Student: The target is acyl-coenzyme A thioesterase 13 from Chromadorea: MASKYMQLAKEIVKNFGNKGNFAGVAGAGNCRAIHAEEGNIRVEFEVEKDQTNHFETLHGGCTATLIDNYTTAALLLTKQARPGVSVDLHVTYLSAAKIGETLVLDSTVTKQGRTLAFTKAELYRKRDNVMIATGVHTKAFPAMKKSE

The starting minibinder is: MSEELRETLEEFIEALEEEDGKAVSRLGQYFIEERAEELENEGLDLDEAFEKATEEVKDAYLEFEGHKGLKEDPDFFLLRIRLDAN

Predicted structure:
């Protein structure tokens, strides 16, 4: 049987592809979960034309959105399971990725407390492990109101 | 558990009965966060507190599901309300 975390990861990916979900704009719903455990999700995808800039390489905005989505997914795979709200998202772009290349996005919770969570992501090309981008994403958990 | 949180859980069940998805998501997540704080004040660590609060919502959902014949896996239900609350 797939682990419970893998089952949840597949549902998260499916949710990203739901109509009206902004994650779908970057293609997050077309990724495939290849590993999941507490605080970690690894997905893979092929670079599609609608994810690229006019040089037909993966658009930096698409990369940032996927990192946002999947570092949040890693938080959903924790005992606290709180997605939070973004405080900082920092992406370092290291190499270009072309249409048709298979990329791996590996997202991890590095630390999670009551008020803040710190996450990281690595986006690399599957065939040769060349790093395409890295990211860090700080999430906050503001107090929730019962209504509204 | 405080009276306010018992009432919140009752309102959560009412929202389920009314098929008010927004209220279900809001009340479920609110209960989990506030109940976890209560449990942490009682001595549980942060992860234990969230696990227990989450189990309390799952138990309420399973009781409702059994009464109504619903079939959604409670872990997937919880995932949905967490995604919907944000």
């Amino acid at each position: 049987m797939a682990s419970k975390y893998m089952q949840l990861a597949k549902e998260i990916v499916k949710n990203f592809g739901n109509k009206g979900n902004f994650a779908g704009v970057a293609g997050a719903g077309n990724c495939r979960a290849i590993h999941a455990e507490e605080g970690n999700i690894r997905v893979e995808f092929e670079v599609e034309k609608d994810q690229t800039n006019h040089f037909e390489t993966l658009h930096g905005g698409c990369t940032a959105t996927l990192i946002d989505n999947y570092t949040t997914a890693a938080l959903l795979l924790t005992k606290q399971a709180r997605p939070g709200v973004s405080v900082d998202l920092h992406v370092t772009y290291l190499s270009a990725a072309k249409i048709g290349e298979t990329l791996v996005l590996d997202s991890t919770v590095t630390k999670q407390g009551r008020t803040l969570a710190f996450t990281k992501a690595e986006l690399y090309r599957k065939r040769d492990n060349v790093m395409i981008a890295t990211g860090v994403h700080t999430k906050a958990f503001p107090a929730m109101k019962k209504s509204e | 558990m405080s009276e306010e949180l018992r009432e919140t859980l009752e309102e959560f069940i009412e929202a389920l009965e009314e098929e008010d998805g927004k209220a279900v998501s809001r009340l479920g997540q609110y209960f989990i966060e506030e109940r976890a704080e209560e449990l942490e004040n009682e001595g549980l660590d942060l992860d234990e507190a969230f696990e227990k609060a989450t189990e309390e919502v799952k138990d309420a959902y399973l009781e409702f599901e059994g009464h109504k014949g619903l079939k959604e896996d409670p872990d997937f239900f919880l995932l949905r309300i967490r995604l919907d609350a944000n």

Tutor: All structures and outcomes here are computational predictions, not experimental measurements.

Student: The first step makes p.Asp75Phe, p.Phe76Leu and p.Leu83Met in the binder. Asp75 forms a salt bridge with target Lys4, Phe76 lies against target Gln7, Leu8 and Glu11, and Leu83 meets target Asn15 and Leu76. What happens?

Tutor: A predicted loss against the parent, the best design so far. Met83 adds target Phe16, but Leu76 keeps only target Glu11, and binder positions 73 and 75 lose their salt bridges, which may outweigh the addition.

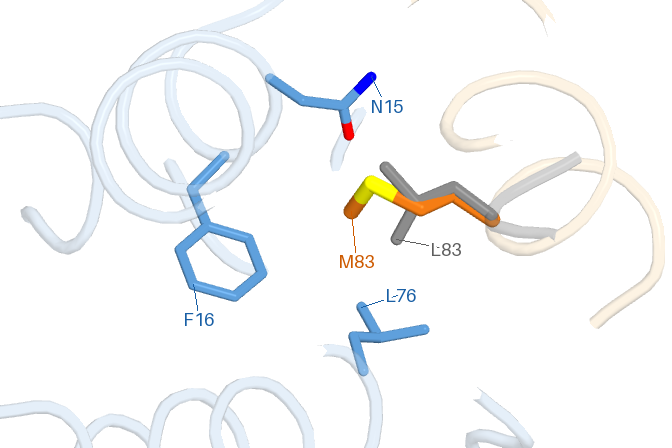
The replacement p.Leu83Met, with the old side chain gray, the new one orange, and target Asn15, Phe16 and Leu76 blue. These views use one predicted model apiece and draw its polar contacts as dashes; some don't hold up in repeat predictions, and the text doesn't count them.

Student: What about p.Glu51Asp and p.Leu83Trp? Glu51 touches target Lys79, and Leu83 sits as before.

Tutor: This also gives a predicted loss. Asp51 keeps its partner and Trp83 adds target Ile12 and Phe16, but the binder loses its Asp73 salt bridge and its contact with target Gln7. The bulky ring may shift helix 4.

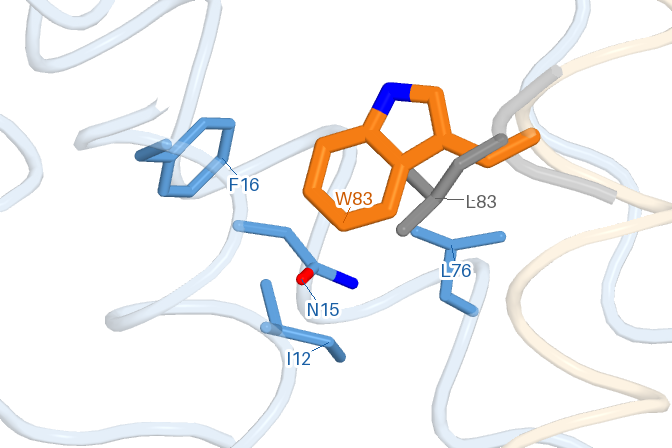
p.Leu83Trp beside target Ile12, Asn15, Phe16 and Leu76.

Student: Next come p.Tyr30Met, p.Asp47Gln and p.Leu79Lys. Tyr30 lines target Met144 to Lys146, Asp47 hydrogen-bonds to target Gln80, and Leu79 nestles among target Leu8, Glu11, Ile12 and Leu76.

Tutor: The predicted loss is large, and the binder cannot be placed reliably. A charge in Leu79's mostly hydrophobic site is a plausible cause, though it is not isolated.

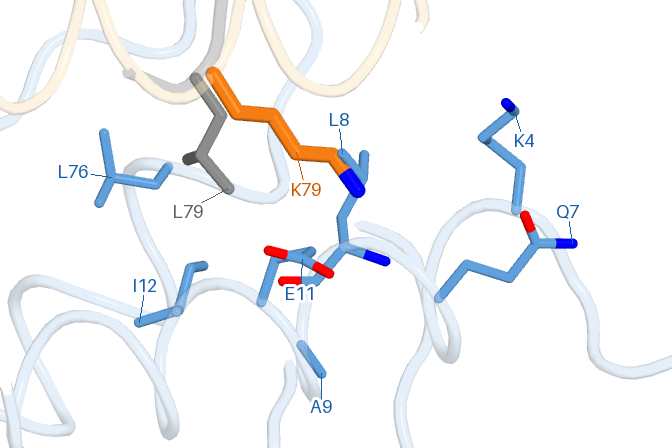
p.Leu79Lys, overlaid on the parent's pose, near target Leu8, Glu11, Ile12 and Leu76.

Student: And p.Ile13Arg, p.Ala85Leu and p.Asn86Met? Ile13 has no lasting target contact, Ala85 grazes target Met144, and Asn86 touches target Pro83.

Tutor: Together they bring a predicted gain, and this becomes the parent. Leu85 rests on target Met144 and Met86 on target Thr72 and Pro83, while Arg13 finds no steady partner. Larger hydrophobic side chains probably fill space around the binder's C-terminus.

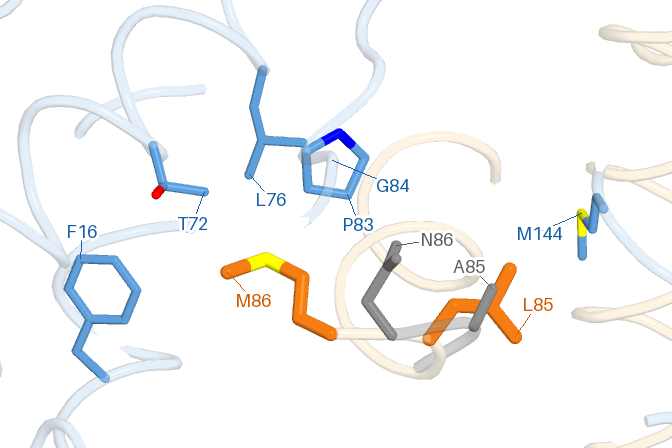
p.Asn86Met and p.Ala85Leu with target Thr72, Pro83 and Met144.

Student: Take p.Glu11Lys, p.Glu33Tyr and p.Met86Ser. Binder Glu11 pairs with target Lys146, Glu33 touches target Arg82, and Met86 has the contacts just described.

Tutor: The result is a predicted loss. Tyr33 adds target Met144, but Lys11 puts a positive charge beside target Lys146, and Ser86 gives up target Thr72. Repulsion and reduced packing could both contribute.

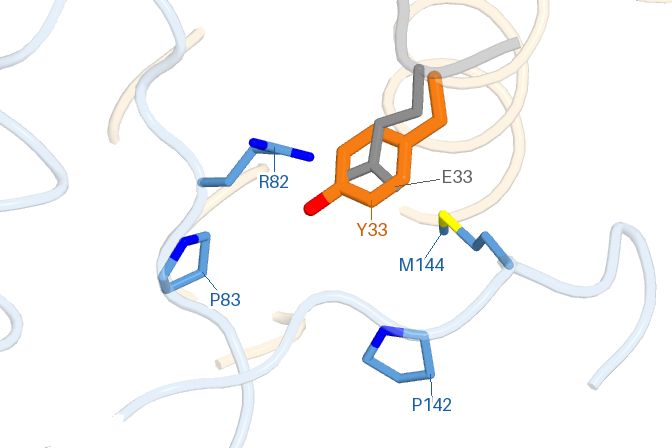
p.Glu33Tyr near target Arg82 and Met144.

Student: How do p.Glu11Gln and p.Leu46Tyr fare? Binder Glu11 has that same salt bridge, and Leu46 fits against target Gln80, Gly113 and Arg114.

Tutor: They produce a large predicted loss. Gln11 trades the salt bridge for a hydrogen bond. Tyr46 hydrogen-bonds to target Arg82 but leaves Gly113. Charge pairing may matter, or the ring may fit poorly.

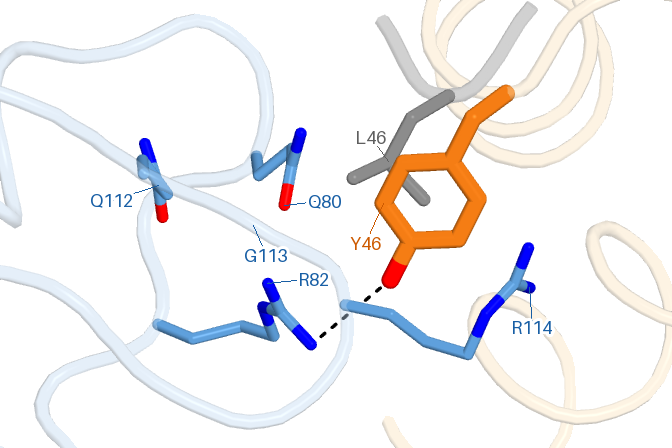
p.Leu46Tyr among target Gln80, Arg82, Gly113 and Arg114.

Student: Now p.Phe50Gln, p.Asp75Glu and p.Phe76Leu. Phe50 covers target Gln80 and Arg82, Asp75 only brushes target Lys4 and Leu8 in this parent, and Phe76 sits as at the start.

Tutor: A large predicted loss follows. Glu75 touches target Lys4, but Gln50 loses target Arg82, Leu76 loses target Leu8, and binder Asp47 loses its hydrogen bond. Removing the rings probably leaves these surfaces less well covered.

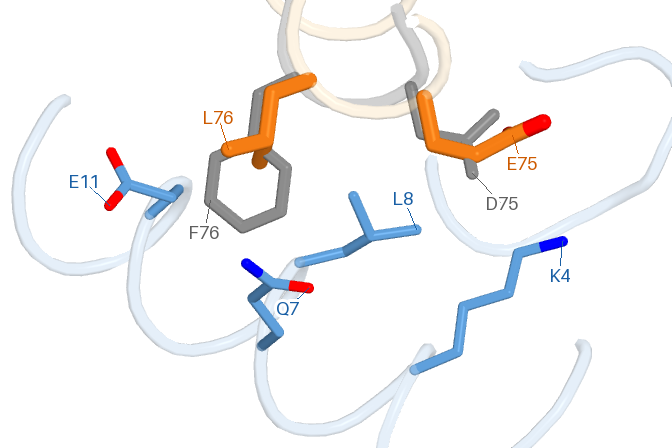
p.Phe76Leu and p.Asp75Glu facing target Lys4, Gln7, Leu8 and Glu11.

Student: What of p.Arg26Met, p.Leu46Ile and p.Glu51Arg? Arg26 runs along the target's tail, hydrogen-bonding to its Lys145 backbone. Leu46 and Glu51 have their earlier partners.

Tutor: That step is a predicted loss, despite new salt bridges elsewhere. Met26 retains only target Glu148, Ile46 loses target Gly113, and Arg51 leaves target Lys79, perhaps through charge repulsion.

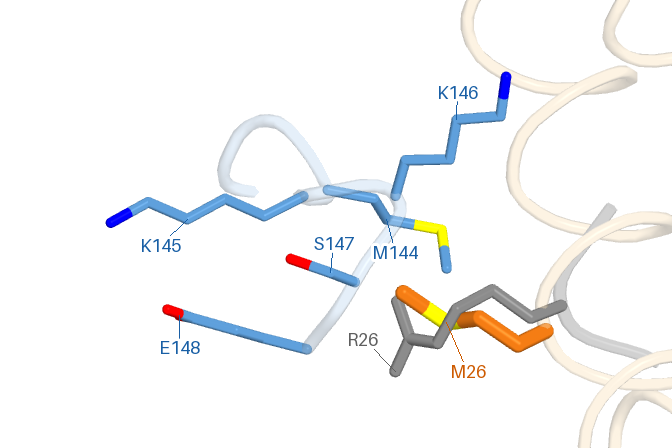
p.Arg26Met along target Met144 to Glu148.

Student: Consider p.Gln29Asn and p.Glu65Leu. Gln29 touches target Met144, while Glu65 has no stable target contact.

Tutor: Here there is a predicted gain, and both replacements join the parent. Asn29 still touches target Met144, and Leu65 has no steady partner. Elsewhere, binder Arg82 gains hydrogen bonds to the backbone of target Gln80 and Ala81. The effect may be indirect, since the replaced residues' contacts do not explain it.

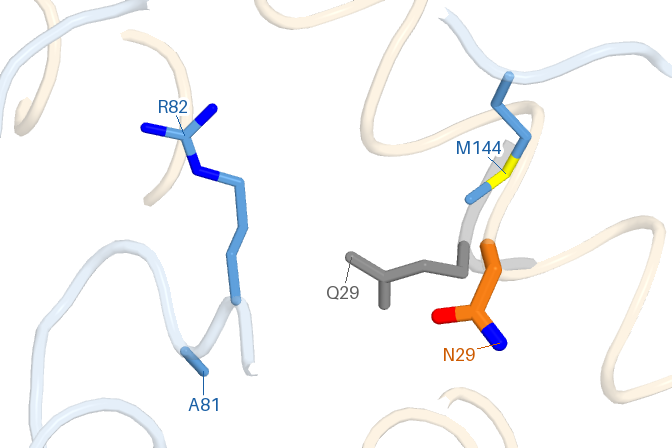
p.Gln29Asn with target Ala81, Arg82 and Met144.

Student: And p.Glu4Asp, p.Glu18Asn and p.Phe76Leu? Glu4 now pairs with target Lys146, Glu18 has no regular partner, and Phe76 still meets target Gln7, Leu8 and Glu11.

Tutor: Predicted binding is essentially unchanged, so the parent stays. Asp4 loses the salt bridge and Leu76 loses target Leu8, but binder Asp73 hydrogen-bonds to target Gln7 and binder Arg80 pairs with target Glu11, possibly compensating.

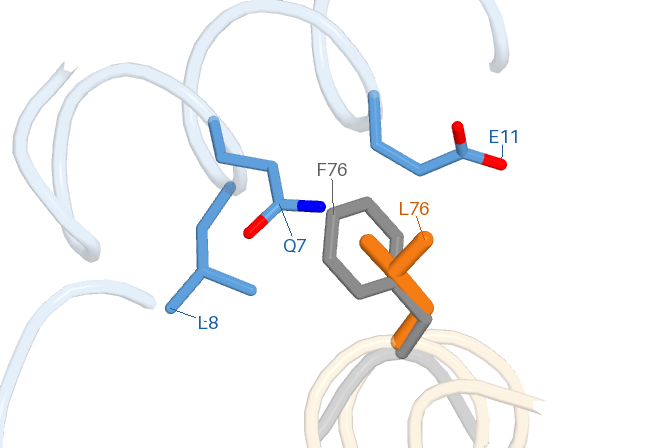
p.Phe76Leu beside target Gln7, Leu8 and Glu11.

Student: Next are p.Glu33Gln and p.Leu83Gln. Glu33 lies against target Arg82 and Met144, and Leu83 against target Asn15 and Leu76.

Tutor: The pair yields a predicted loss. Gln83 hydrogen-bonds to target Asn15 and the Ile12 backbone, while Gln33 loses target Arg82. The new bonds may not repay the cost of taking an amide out of water.

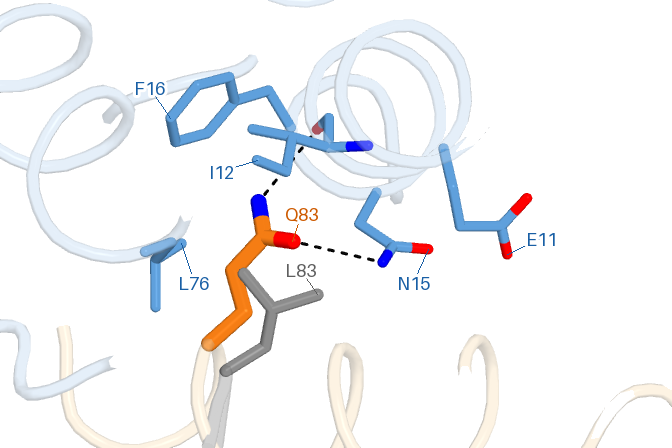
p.Leu83Gln near target Ile12, Asn15 and Leu76.

Student: What about p.Tyr30Phe, p.Asp47Glu and p.Leu79Phe? Tyr30 lines the target's tail, Asp47 bonds to target Gln80, and Leu79 touches target Leu8, Glu11 and Ile12.

Tutor: They amount to a predicted loss. Phe30 keeps its contacts, Glu47 loses the hydrogen bond, and Phe79 exchanges target Glu11 for Leu76. The salt bridges to target Lys4 also disappear, suggesting that extra bulk nudges helix 4.

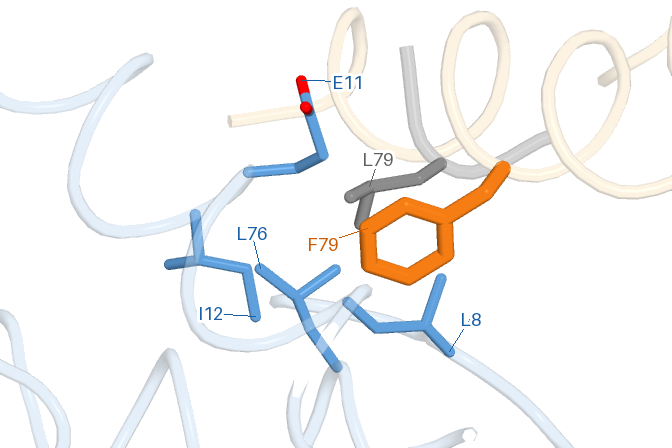
p.Leu79Phe among target Leu8, Glu11, Ile12 and Leu76.

Student: Then p.Glu33Asp and p.Asp75Tyr? Glu33 meets target Arg82 and Met144, and Asp75 pairs with target Lys4.

Tutor: The model shows a large predicted loss. The shorter Asp33 scarcely reaches its partners, and Tyr75 touches target Lys4 and Lys79 without a salt bridge. Lost reach and lost charge are both plausible causes.

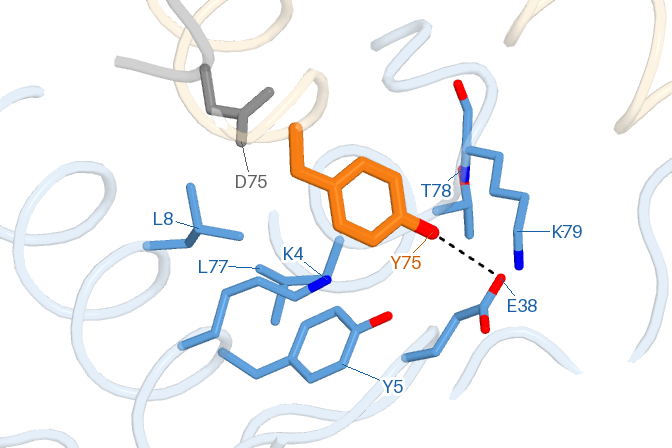
p.Asp75Tyr, with the parent overlaid on the new pose, near target Lys4 and Lys79.

Student: How about p.Arg26Glu and p.Glu37Leu? Arg26 now bonds to the backbone of target Lys146 and touches Ser147 and Glu148 beyond it. Glu37 skims target Arg114.

Tutor: The prediction stays about level, and the parent is kept. Glu26 hydrogen-bonds to target Ser147 and Leu37 settles against target Arg114, which may offset the lost tail contacts.

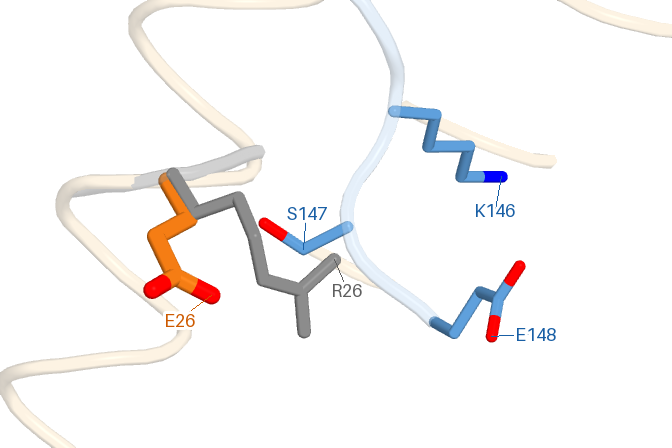
p.Arg26Glu beside target Lys146, Ser147 and Glu148.

Student: Take p.Glu33Pro, p.Glu51Ala and p.Leu79Val. Glu33 touches target Arg82 and Met144, Glu51 target Lys79, and Leu79 target Leu8, Glu11 and Ile12.

Tutor: This brings a large predicted loss. Pro33 has no steady contact, Ala51 hardly reaches its partner, and Val79 loses target Glu11. Besides the reduced packing, proline may distort helix 2.

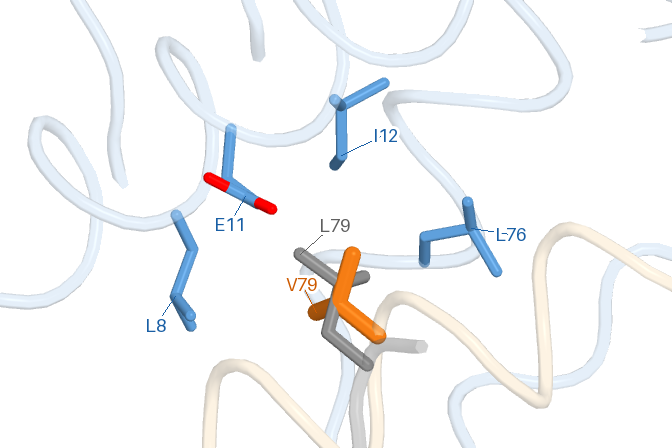
p.Leu79Val with target Leu8, Glu11, Ile12 and Leu76.

Student: And p.Phe50Tyr with p.Phe76Val? Phe50 covers target Gln80 and Arg82, and Phe76 covers target Gln7, Leu8 and Glu11.

Tutor: There is little predicted change, so the parent remains. Tyr50 preserves its contacts, probably because the ring survives. Val76 keeps only target Glu11, but binder Asp73 and Arg80 again add polar contacts that may compensate.

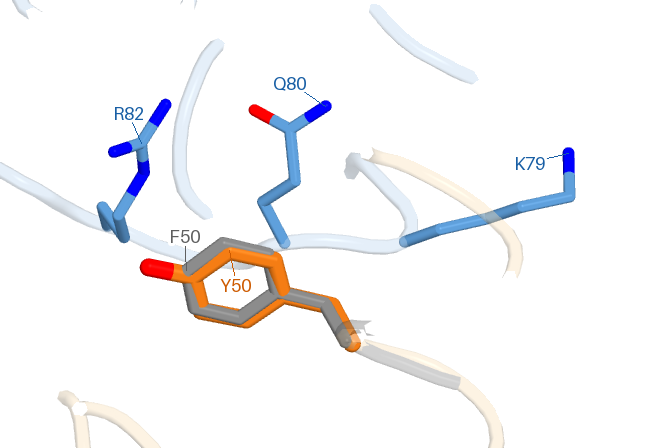
p.Phe50Tyr near target Lys79, Gln80 and Arg82.

Student: Which design is best overall?

Tutor: The one carrying p.Ile13Arg, p.Gln29Asn, p.Glu65Leu, p.Ala85Leu and p.Asn86Met, with a large predicted gain over the start and a confidently modelled interface: MSEELRETLEEFREALEEEDGKAVSRLGNYFIEERAEELENEGLDLDEAFEKATEEVKDAYLEFLGHKGLKEDPDFFLLRIRLDLM

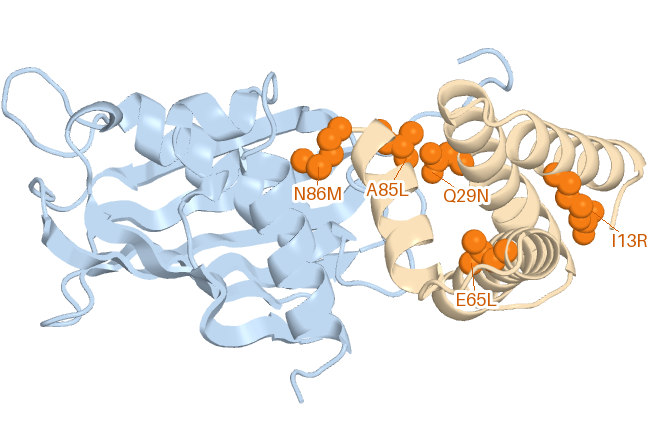
The final complex, target pale blue and binder pale orange, with side chains that differ from the start as orange spheres.

Student: What does this target want from a binder?

Tutor: Every step combines replacements, so individual preferences are inferences. The predictions favor acidic residues facing the target's basic ones: binder Glu11 at Lys146, Glu40 at Arg114, and Asp73 and Asp75 at Lys4.

For packing, they favor binder leucines at 79 and 83 against the target helix bearing Leu8, Ile12 and Asn15, and sizeable hydrophobic residues at 85 and 86 near target Met144, Pro83 and Thr72. Binder Leu46, Asp47 and an aromatic ring at 50 suit the loop around target Gln80, while a ring at 30 lines the target's tail and glutamate at 33 reaches target Arg82.

Binder positions 26 and 76 appear more tolerant when other contacts compensate. The predictions discourage removing the charge at binder positions 11 or 75, shortening the side chain or adding proline at 33, and placing bulky rings or polar groups at 79 or 83, even when these create new contacts.